Researcher: The target is the 3-methylcrotonyl-CoA carboxylase alpha subunit from Desulfoluna, possibly just one domain: MDYRCKTGDTETTLTCTTHKDGFSTEMDGTPYSVSAVPVDETKLHLCINGRGLLAHVEAIEGGKRVTIGGISMDVLDADRLAHTPSAPDELPGDVTPPMPSVVVAVLVAPGDHVDKGTPLVTLSAMKMETTLAAPFDAMVSAINTNPGDQVMPGEILVSIEPKGQEEEKTGTGG

The starting design is a 71-residue minibinder: SSISSREAAFIALFKYLPGGVMTDEQLEKFFKSLIEEEDDEEAEEAEKEFDEAVKNGEGNEYLLKFLAKDN

Predicted complex (target, then binder):
Amino acid sequence: MDYRCKTGDTETTLTCTTHKDGFSTEMDGTPYSVSAVPVDETKLHLCINGRGLLAHVEAIEGGKRVTIGGISMDVLDADRLAHTPSAPDELPGDVTPPMPSVVVAVLVAPGDHVDKGTPLVTLSAMKMETTLAAPFDAMVSAINTNPGDQVMPGEILVSIEPKGQEEEKTGTGG
Amino acid sequence: SSISSREAAFIALFKYLPGGVMTDEQLEKFFKSLIEEEDDEEAEEAEKEFDEAVKNGEGNEYLLKFLAKDN
Repeated sequence: MDYRCKTGDTETTLTCTTHKDGFSTEMDGTPYSVSAVPVDETKLHLCINGRGLLAHVEAIEGGKRVTIGGISMDVLDADRLAHTPSAPDELPGDVTPPMPSVVVAVLVAPGDHVDKGTPLVTLSAMKMETTLAAPFDAMVSAINTNPGDQVMPGEILVSIEPKGQEEEKTGTGG
Repeated sequence: SSISSREAAFIALFKYLPGGVMTDEQLEKFFKSLIEEEDDEEAEEAEKEFDEAVKNGEGNEYLLKFLAKDN
């Protein structure tokens, strides 16, 4: 998967192979294995090839503002800046937390079919339990979190695909 | 709807190191945060190598090589 980003006046393309625990990429012929654990609302413990560091990440218009070692850089999504902003990589049905929360339970699995209003994930924040439900009839395509995880707004916990186009017409070998 | 936090953090890190944006003090501070989770013996060895690299004006290059190593 390719991300086209702007940092200052420079465009960078990041080619990622996504995994359950993070992603793999190659920069200037050198492989990197990257994973991350949220520390709080804006802090992320990043692990690169087995080495950890702290980063602050804030959502900004068109991308993220990253601060490492007291130095900030804006990482902008070049495709969203150059293309229509209404065509994100994420589907409108992606399930995200409304505030920094701890995941209490994940109620579905990849491949599950759910109806609108079906509970997907239970969160706990500030002594309140909140249930995130499917906004429409859907199939669960991915689970990106586990019970006990701390999660932040902007992180996708459950990816879902609208149920209305089935793969009936994948015609090869059909 | 935008690049996720972990990809953005990696890109920012990769652009900072080659660009030579950090002062020697910032590089040292950043490097120490990288080795805090290592064993004390490994951290001491890495710090010696980092100090030599900084003396030679190669602190940024050392950090990139350090991150590239499989640990």

Where does it sit?

Modeller: On a site made mostly of strands. The binder's first helix lies against target residues including L14, F23, Y32 and V75, its second covers L53 and I68, and its tail runs beside N49 and R51. All structures and outcomes here are computed, with no measurements behind them. Each step mutates the parent sequence, the best binder so far.

Researcher: Would P to K at position 18 mature affinity?

Modeller: Yes, predicted affinity improves. Proline, in the first helix, has no steady target contact, while lysine forms a salt bridge with target D28. That charge pairing probably helps, and binder Y16 also gains contact with target I68. K18 joins the parent sequence.

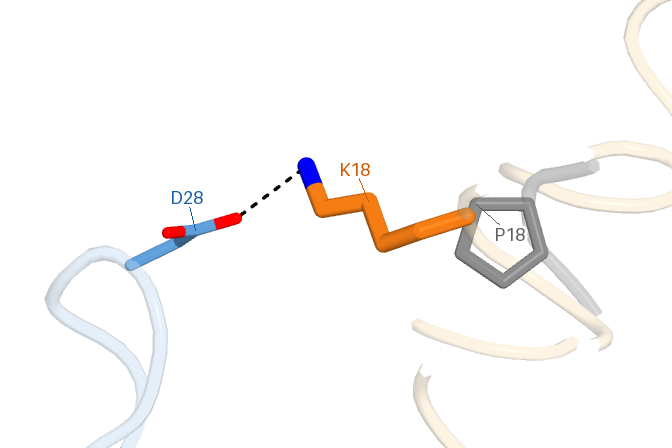
P to K at position 18 near target D28, with the old side chain gray, the new orange and target residues blue. In every panel, a dashed line is a polar contact in that particular model; the text counts only contacts that most of the models share.

Researcher: Would E to M at position 7 hurt binding?

Modeller: No real effect is predicted. Methionine keeps glutamate's contacts with target Y3, L14 and F23 and adds C16, but binder I3 loses target Y3, perhaps offsetting that. E7 stays.

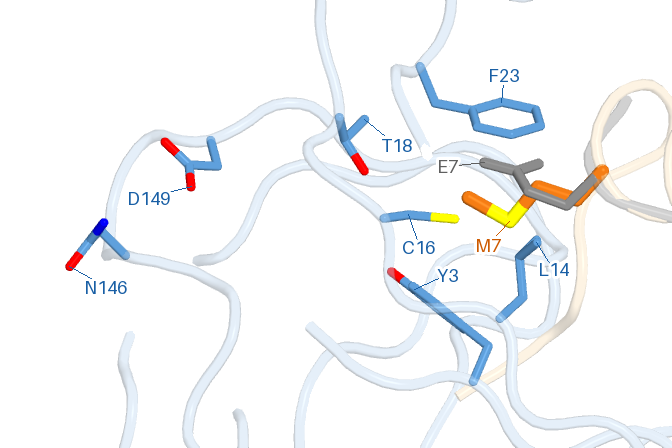
E to M at position 7, with target Y3, L14, C16 and F23.

Researcher: With N to T at position 71, is binding tightened or loosened?

Modeller: Seemingly neither, in the model. The terminal asparagine hydrogen-bonds to the backbone of target N49 and G50, whereas threonine only rests against R51. Those bonds appear dispensable, though N71 is retained.

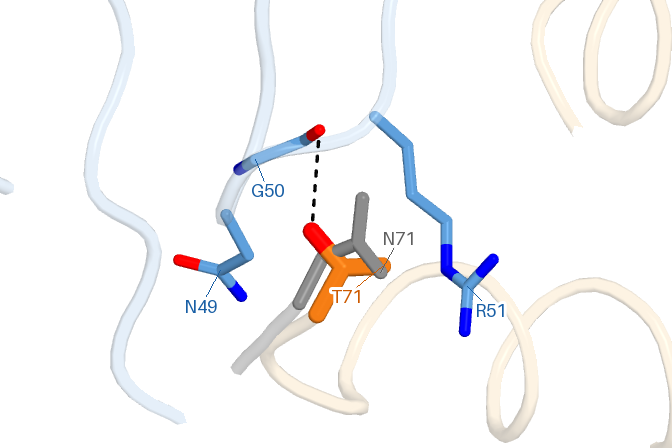
N to T at position 71, with target N49, G50 and R51.

Researcher: Is binding enhanced by S to D at position 5 with K to Q at position 15?

Modeller: No, predicted binding is essentially unaltered. In the first helix, aspartate trades serine's contacts with target D149 and Q150 for a salt bridge to K64. Glutamine keeps the hydrogen bond to target T12 but loses M73. Gains and losses may cancel, and neither mutation is kept.

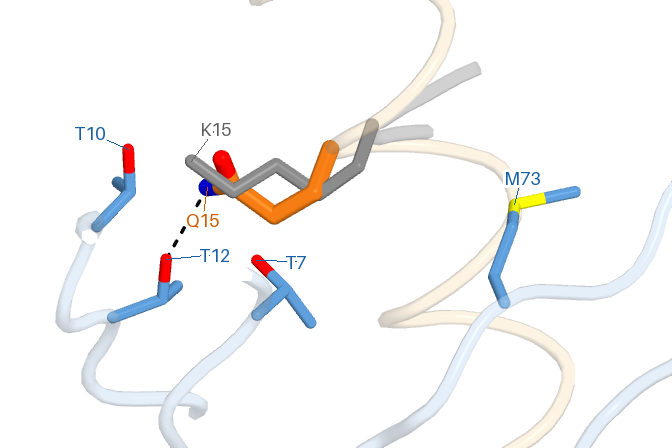
K to Q at position 15, with target T7, T10, T12 and M73.

Researcher: Does F to Y at position 30 tend to improve or spoil binding?

Modeller: It is predicted to do neither. Both rings reach from the second helix to target I68, and tyrosine also touches I71, without an apparent hydrogen bond for its hydroxyl. The parent sequence stands.

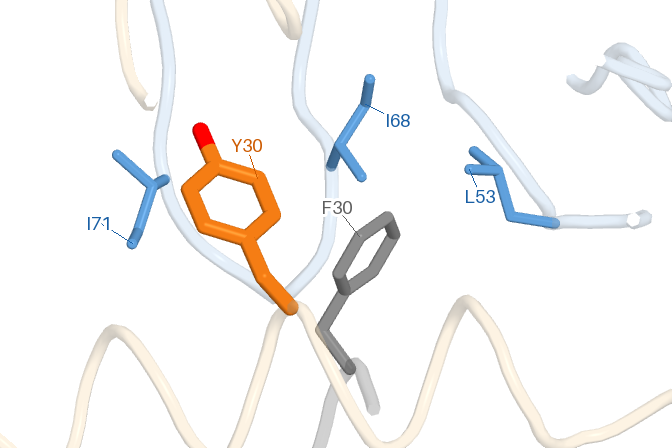
F to Y at position 30, with target L53, I68 and I71.

Researcher: Would S to G at position 2 with S to R at position 5 mature affinity?

Modeller: No, computed affinity stays flat. Position 2 only grazes the target either way. Arginine keeps target V57, exchanging D149 and Q150 for L44 and a hydrogen bond to E41's backbone. Position 5 seems to accept either charge, and both serines remain.

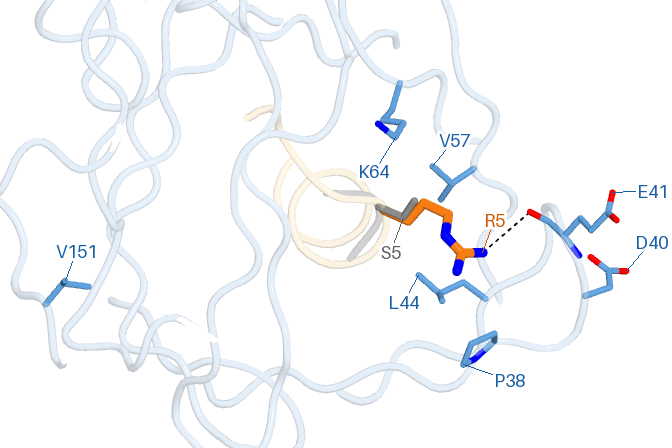
S to R at position 5, with target E41, L44 and V57.

Researcher: Would R to Q at position 6 weaken the binder's hold?

Modeller: Likely no real effect, by the prediction. The shorter glutamine keeps target F23 but loses G22 and N146, suggesting that arginine's reach and charge contribute little. R6 stays.

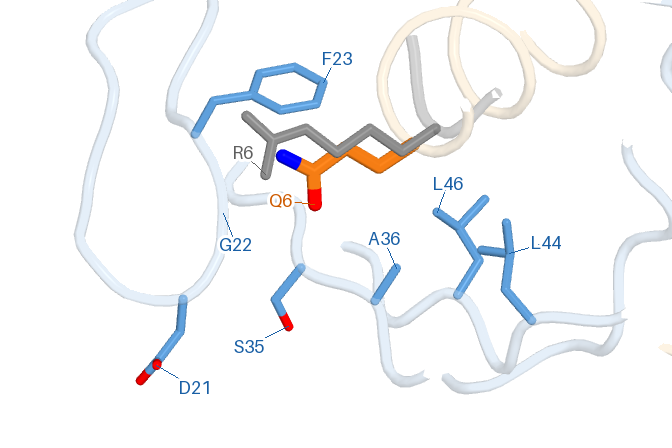
R to Q at position 6, with target G22 and F23.

Researcher: Do I to F at position 3 and F to I at position 30 tighten or loosen binding?

Modeller: They tighten it, by the look of the model. In the opening loop, phenylalanine keeps target Y3 and C5 and spreads across K64, V75, L76 and D77, giving up a backbone hydrogen bond to D77. I30 still meets target I68. The ring's broader coverage is a plausible cause, but the mutations aren't separated. Both carry forward.

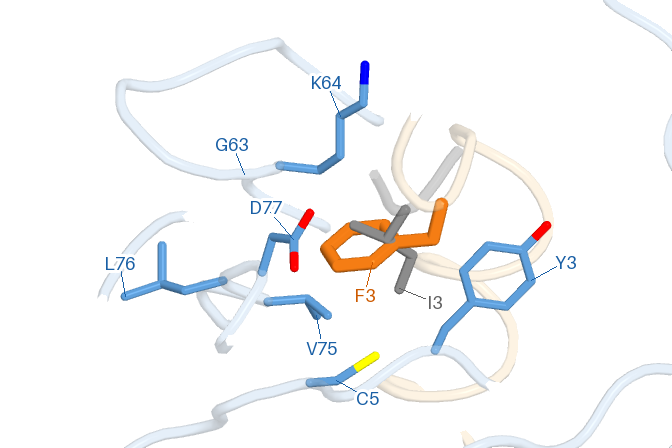
I to F at position 3, with target Y3, C5, K64, V75, L76 and D77.

Researcher: Is binding enhanced by F to H at position 3 with L to N at position 34?

Modeller: No, it is modelled as essentially unchanged. Histidine loses target C5, V75 and L76 but hydrogen-bonds to Y3. Asparagine, in the second helix, leaves target L53 for R51 and a hydrogen bond to G52's backbone. Polar bonds may compensate for lost packing. Neither mutation is adopted.

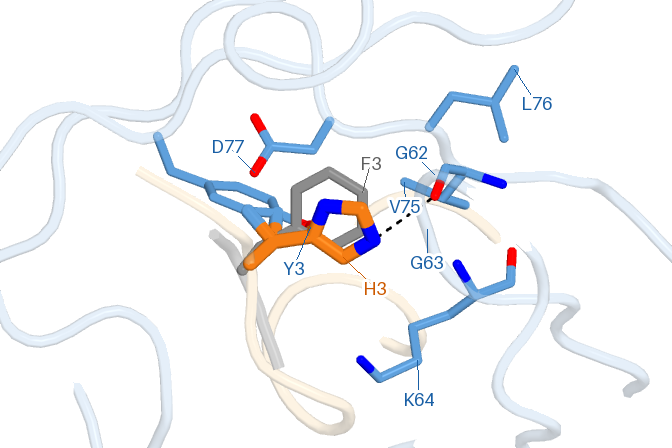
F to H at position 3, with target Y3, G63, K64 and D77.

Researcher: Does F to I at position 14 improve or spoil binding?

Modeller: Neither, the prediction suggests. Isoleucine touches target M27 and Y32 just as phenylalanine does, so this first-helix position seems not to need a ring. F14 stays.

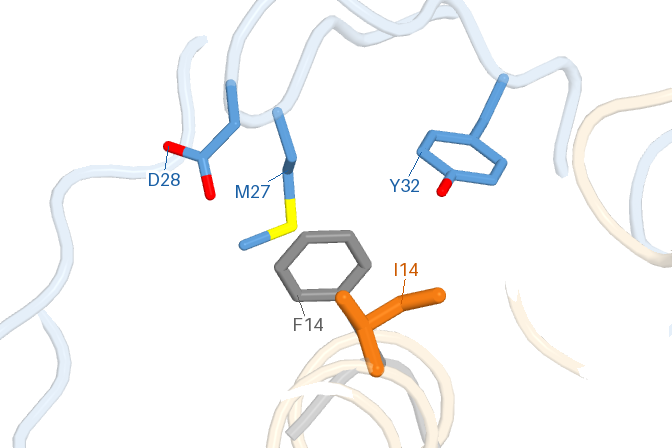
F to I at position 14, with target M27, D28 and Y32.

Researcher: Would F to V at position 14 mature affinity?

Modeller: No, predicted affinity stays level. The smaller valine keeps target M27 and loses Y32, so that contact looks optional here. The parent sequence is unchanged.

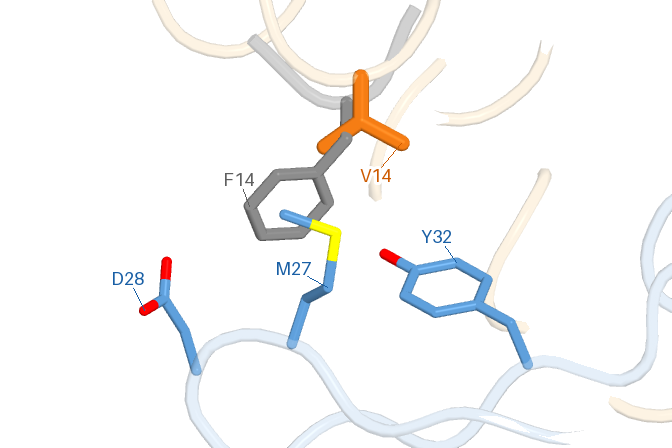
F to V at position 14, with target M27, D28 and Y32.

Researcher: Would L to M at position 13 hurt binding?

Modeller: No appreciable effect is expected. Flexible methionine keeps leucine's contacts with target L53 and I68 and adds I48. Either hydrophobic side chain apparently suits this patch, and L13 remains.

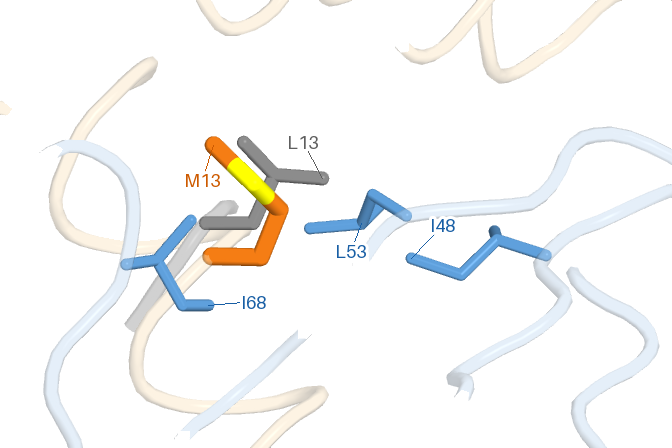
L to M at position 13, with target I48, L53 and I68.

Researcher: With S to Q at position 33, is binding tightened or loosened?

Modeller: Tightened, as modelled. Both residues touch target L53 from the second helix, but the longer glutamine also hydrogen-bonds to the backbone of L54. Reaching that strand probably explains the gain. Q33 enters the parent sequence.

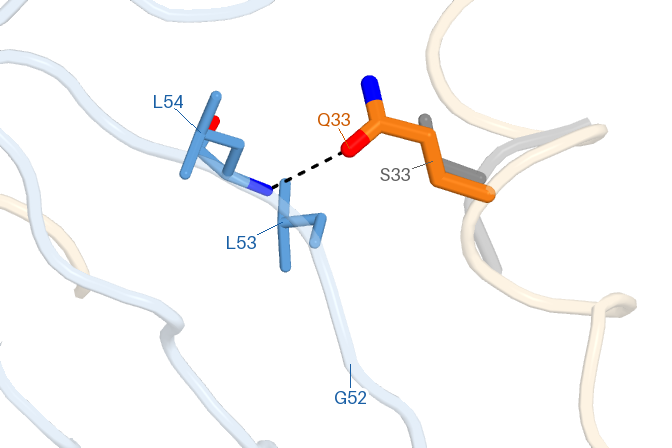
S to Q at position 33, with target G52, L53 and L54, and the old binder laid onto the new pose.

Researcher: Is binding enhanced by F to Y at position 10 with L to R at position 67?

Modeller: No, predicted binding is greatly diminished. The model cannot place this variant reliably, so its contacts are unknown. In the parent sequence, F10 nestles among target L14, F23, T25, M27, Y32, V34 and I48, while L67 meets I48 and bonds through its backbone to N49. A hydroxyl or a charge could be costly in such hydrophobic surroundings, but either mutation might be responsible. Both are dropped.

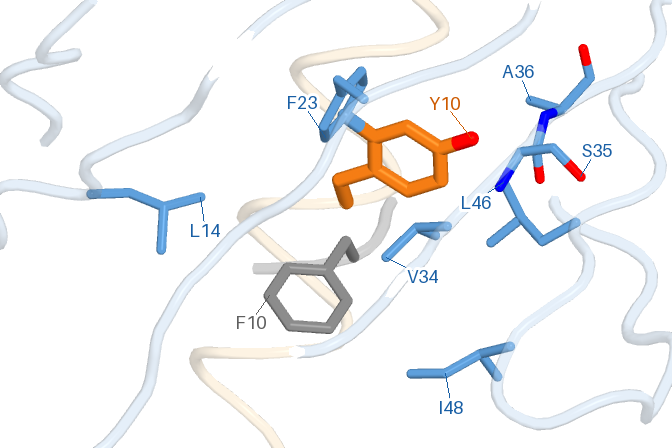
F to Y at position 10, with target L14, F23, V34 and I48.

Researcher: Do L to F at position 64 and A to I at position 68 improve or spoil binding?

Modeller: They are predicted to spoil it badly. Both sit in the fourth helix. F64 presses on target Y32, which leucine only brushes, and I68 meets Y32 as alanine does. However, backbone hydrogen bonds disappear from binder positions 67 and 68 to target N49, and from 69 to R51. The added bulk may push the tail away, though neither mutation can be blamed alone. Neither is kept.

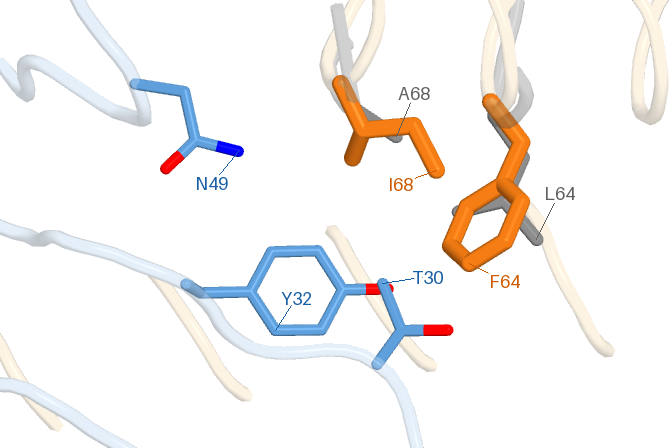
A to I at position 68 and L to F at position 64, with target T30, Y32 and N49, and the old binder laid onto the new pose.

Researcher: Would L to I at position 13 mature affinity?

Modeller: No, computed affinity holds steady. Isoleucine keeps target L53 and I68, although binder I30 loses target I68 and binder L34 loses target R51. As with methionine, hydrophobic character seems to matter more than shape. L13 stays.

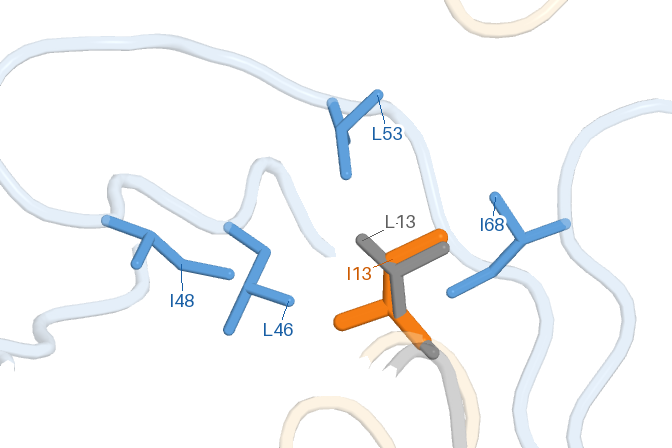
L to I at position 13, with target L53 and I68, and the old binder laid onto the new pose.

Researcher: Would E to D at position 38 with E to L at position 47 hurt binding?

Modeller: No, they are actually predicted to help. The shorter aspartate keeps the loop's salt bridge to target R51, whose backbone hydrogen bonding shifts from binder F66 and K69 to L34. Position 47, in the third helix, has no steady target contact before or after. The contacts don't clearly explain the gain. Both mutations are kept.

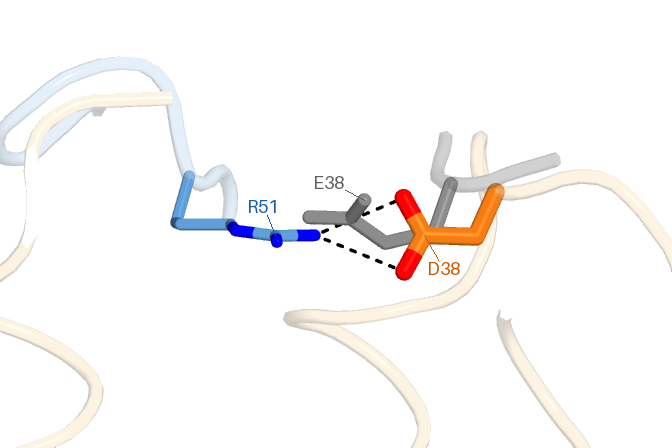
E to D at position 38, with target R51 and the old binder laid onto the new pose.

Researcher: Which design is best overall?

Modeller: The one carrying F3, K18, I30, Q33, D38 and L47, with a confidently predicted interface far better than the starting one: SSFSSREAAFIALFKYLKGGVMTDEQLEKIFKQLIEEDDDEEAEEALKEFDEAVKNGEGNEYLLKFLAKDN

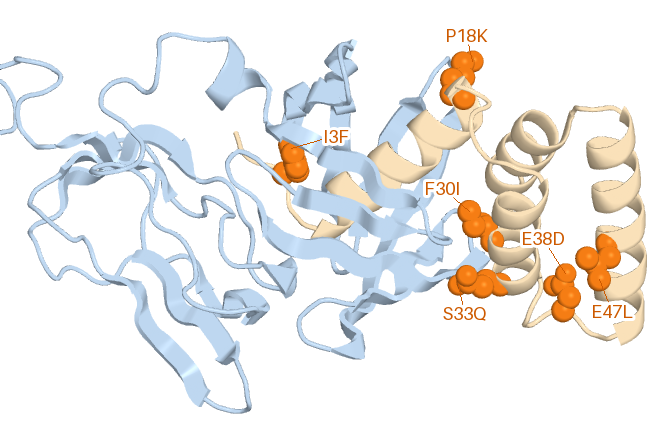
The final complex, with the target pale blue, the binder pale orange and side chains that differ from the start as orange spheres.

Researcher: What does this target want from a binder?

Modeller: The predictions favor a hydrophobic helix face against its strands, with binder F10 in the main pocket, I11 beside it and Y16 bonding to the backbone of target S72 and M73. Positions 13 and 14 accept several hydrophobic shapes.

Around that core, they favor lysine at 18 for target D28 and glutamine at 33 for target L54's backbone, the two gains tied to single mutations. F3 with I30, and D38 with L47, are supported only as pairs, with the acidic residue at 38 meeting target R51. Extra contacts alone often bring nothing.

They also favor keeping the binder's tail hydrogen-bonded to target N49, with leucine at 67 and a small alanine at 68. The combinations to avoid are more polar side chains at 10 and 67, and added bulk at 64 and 68.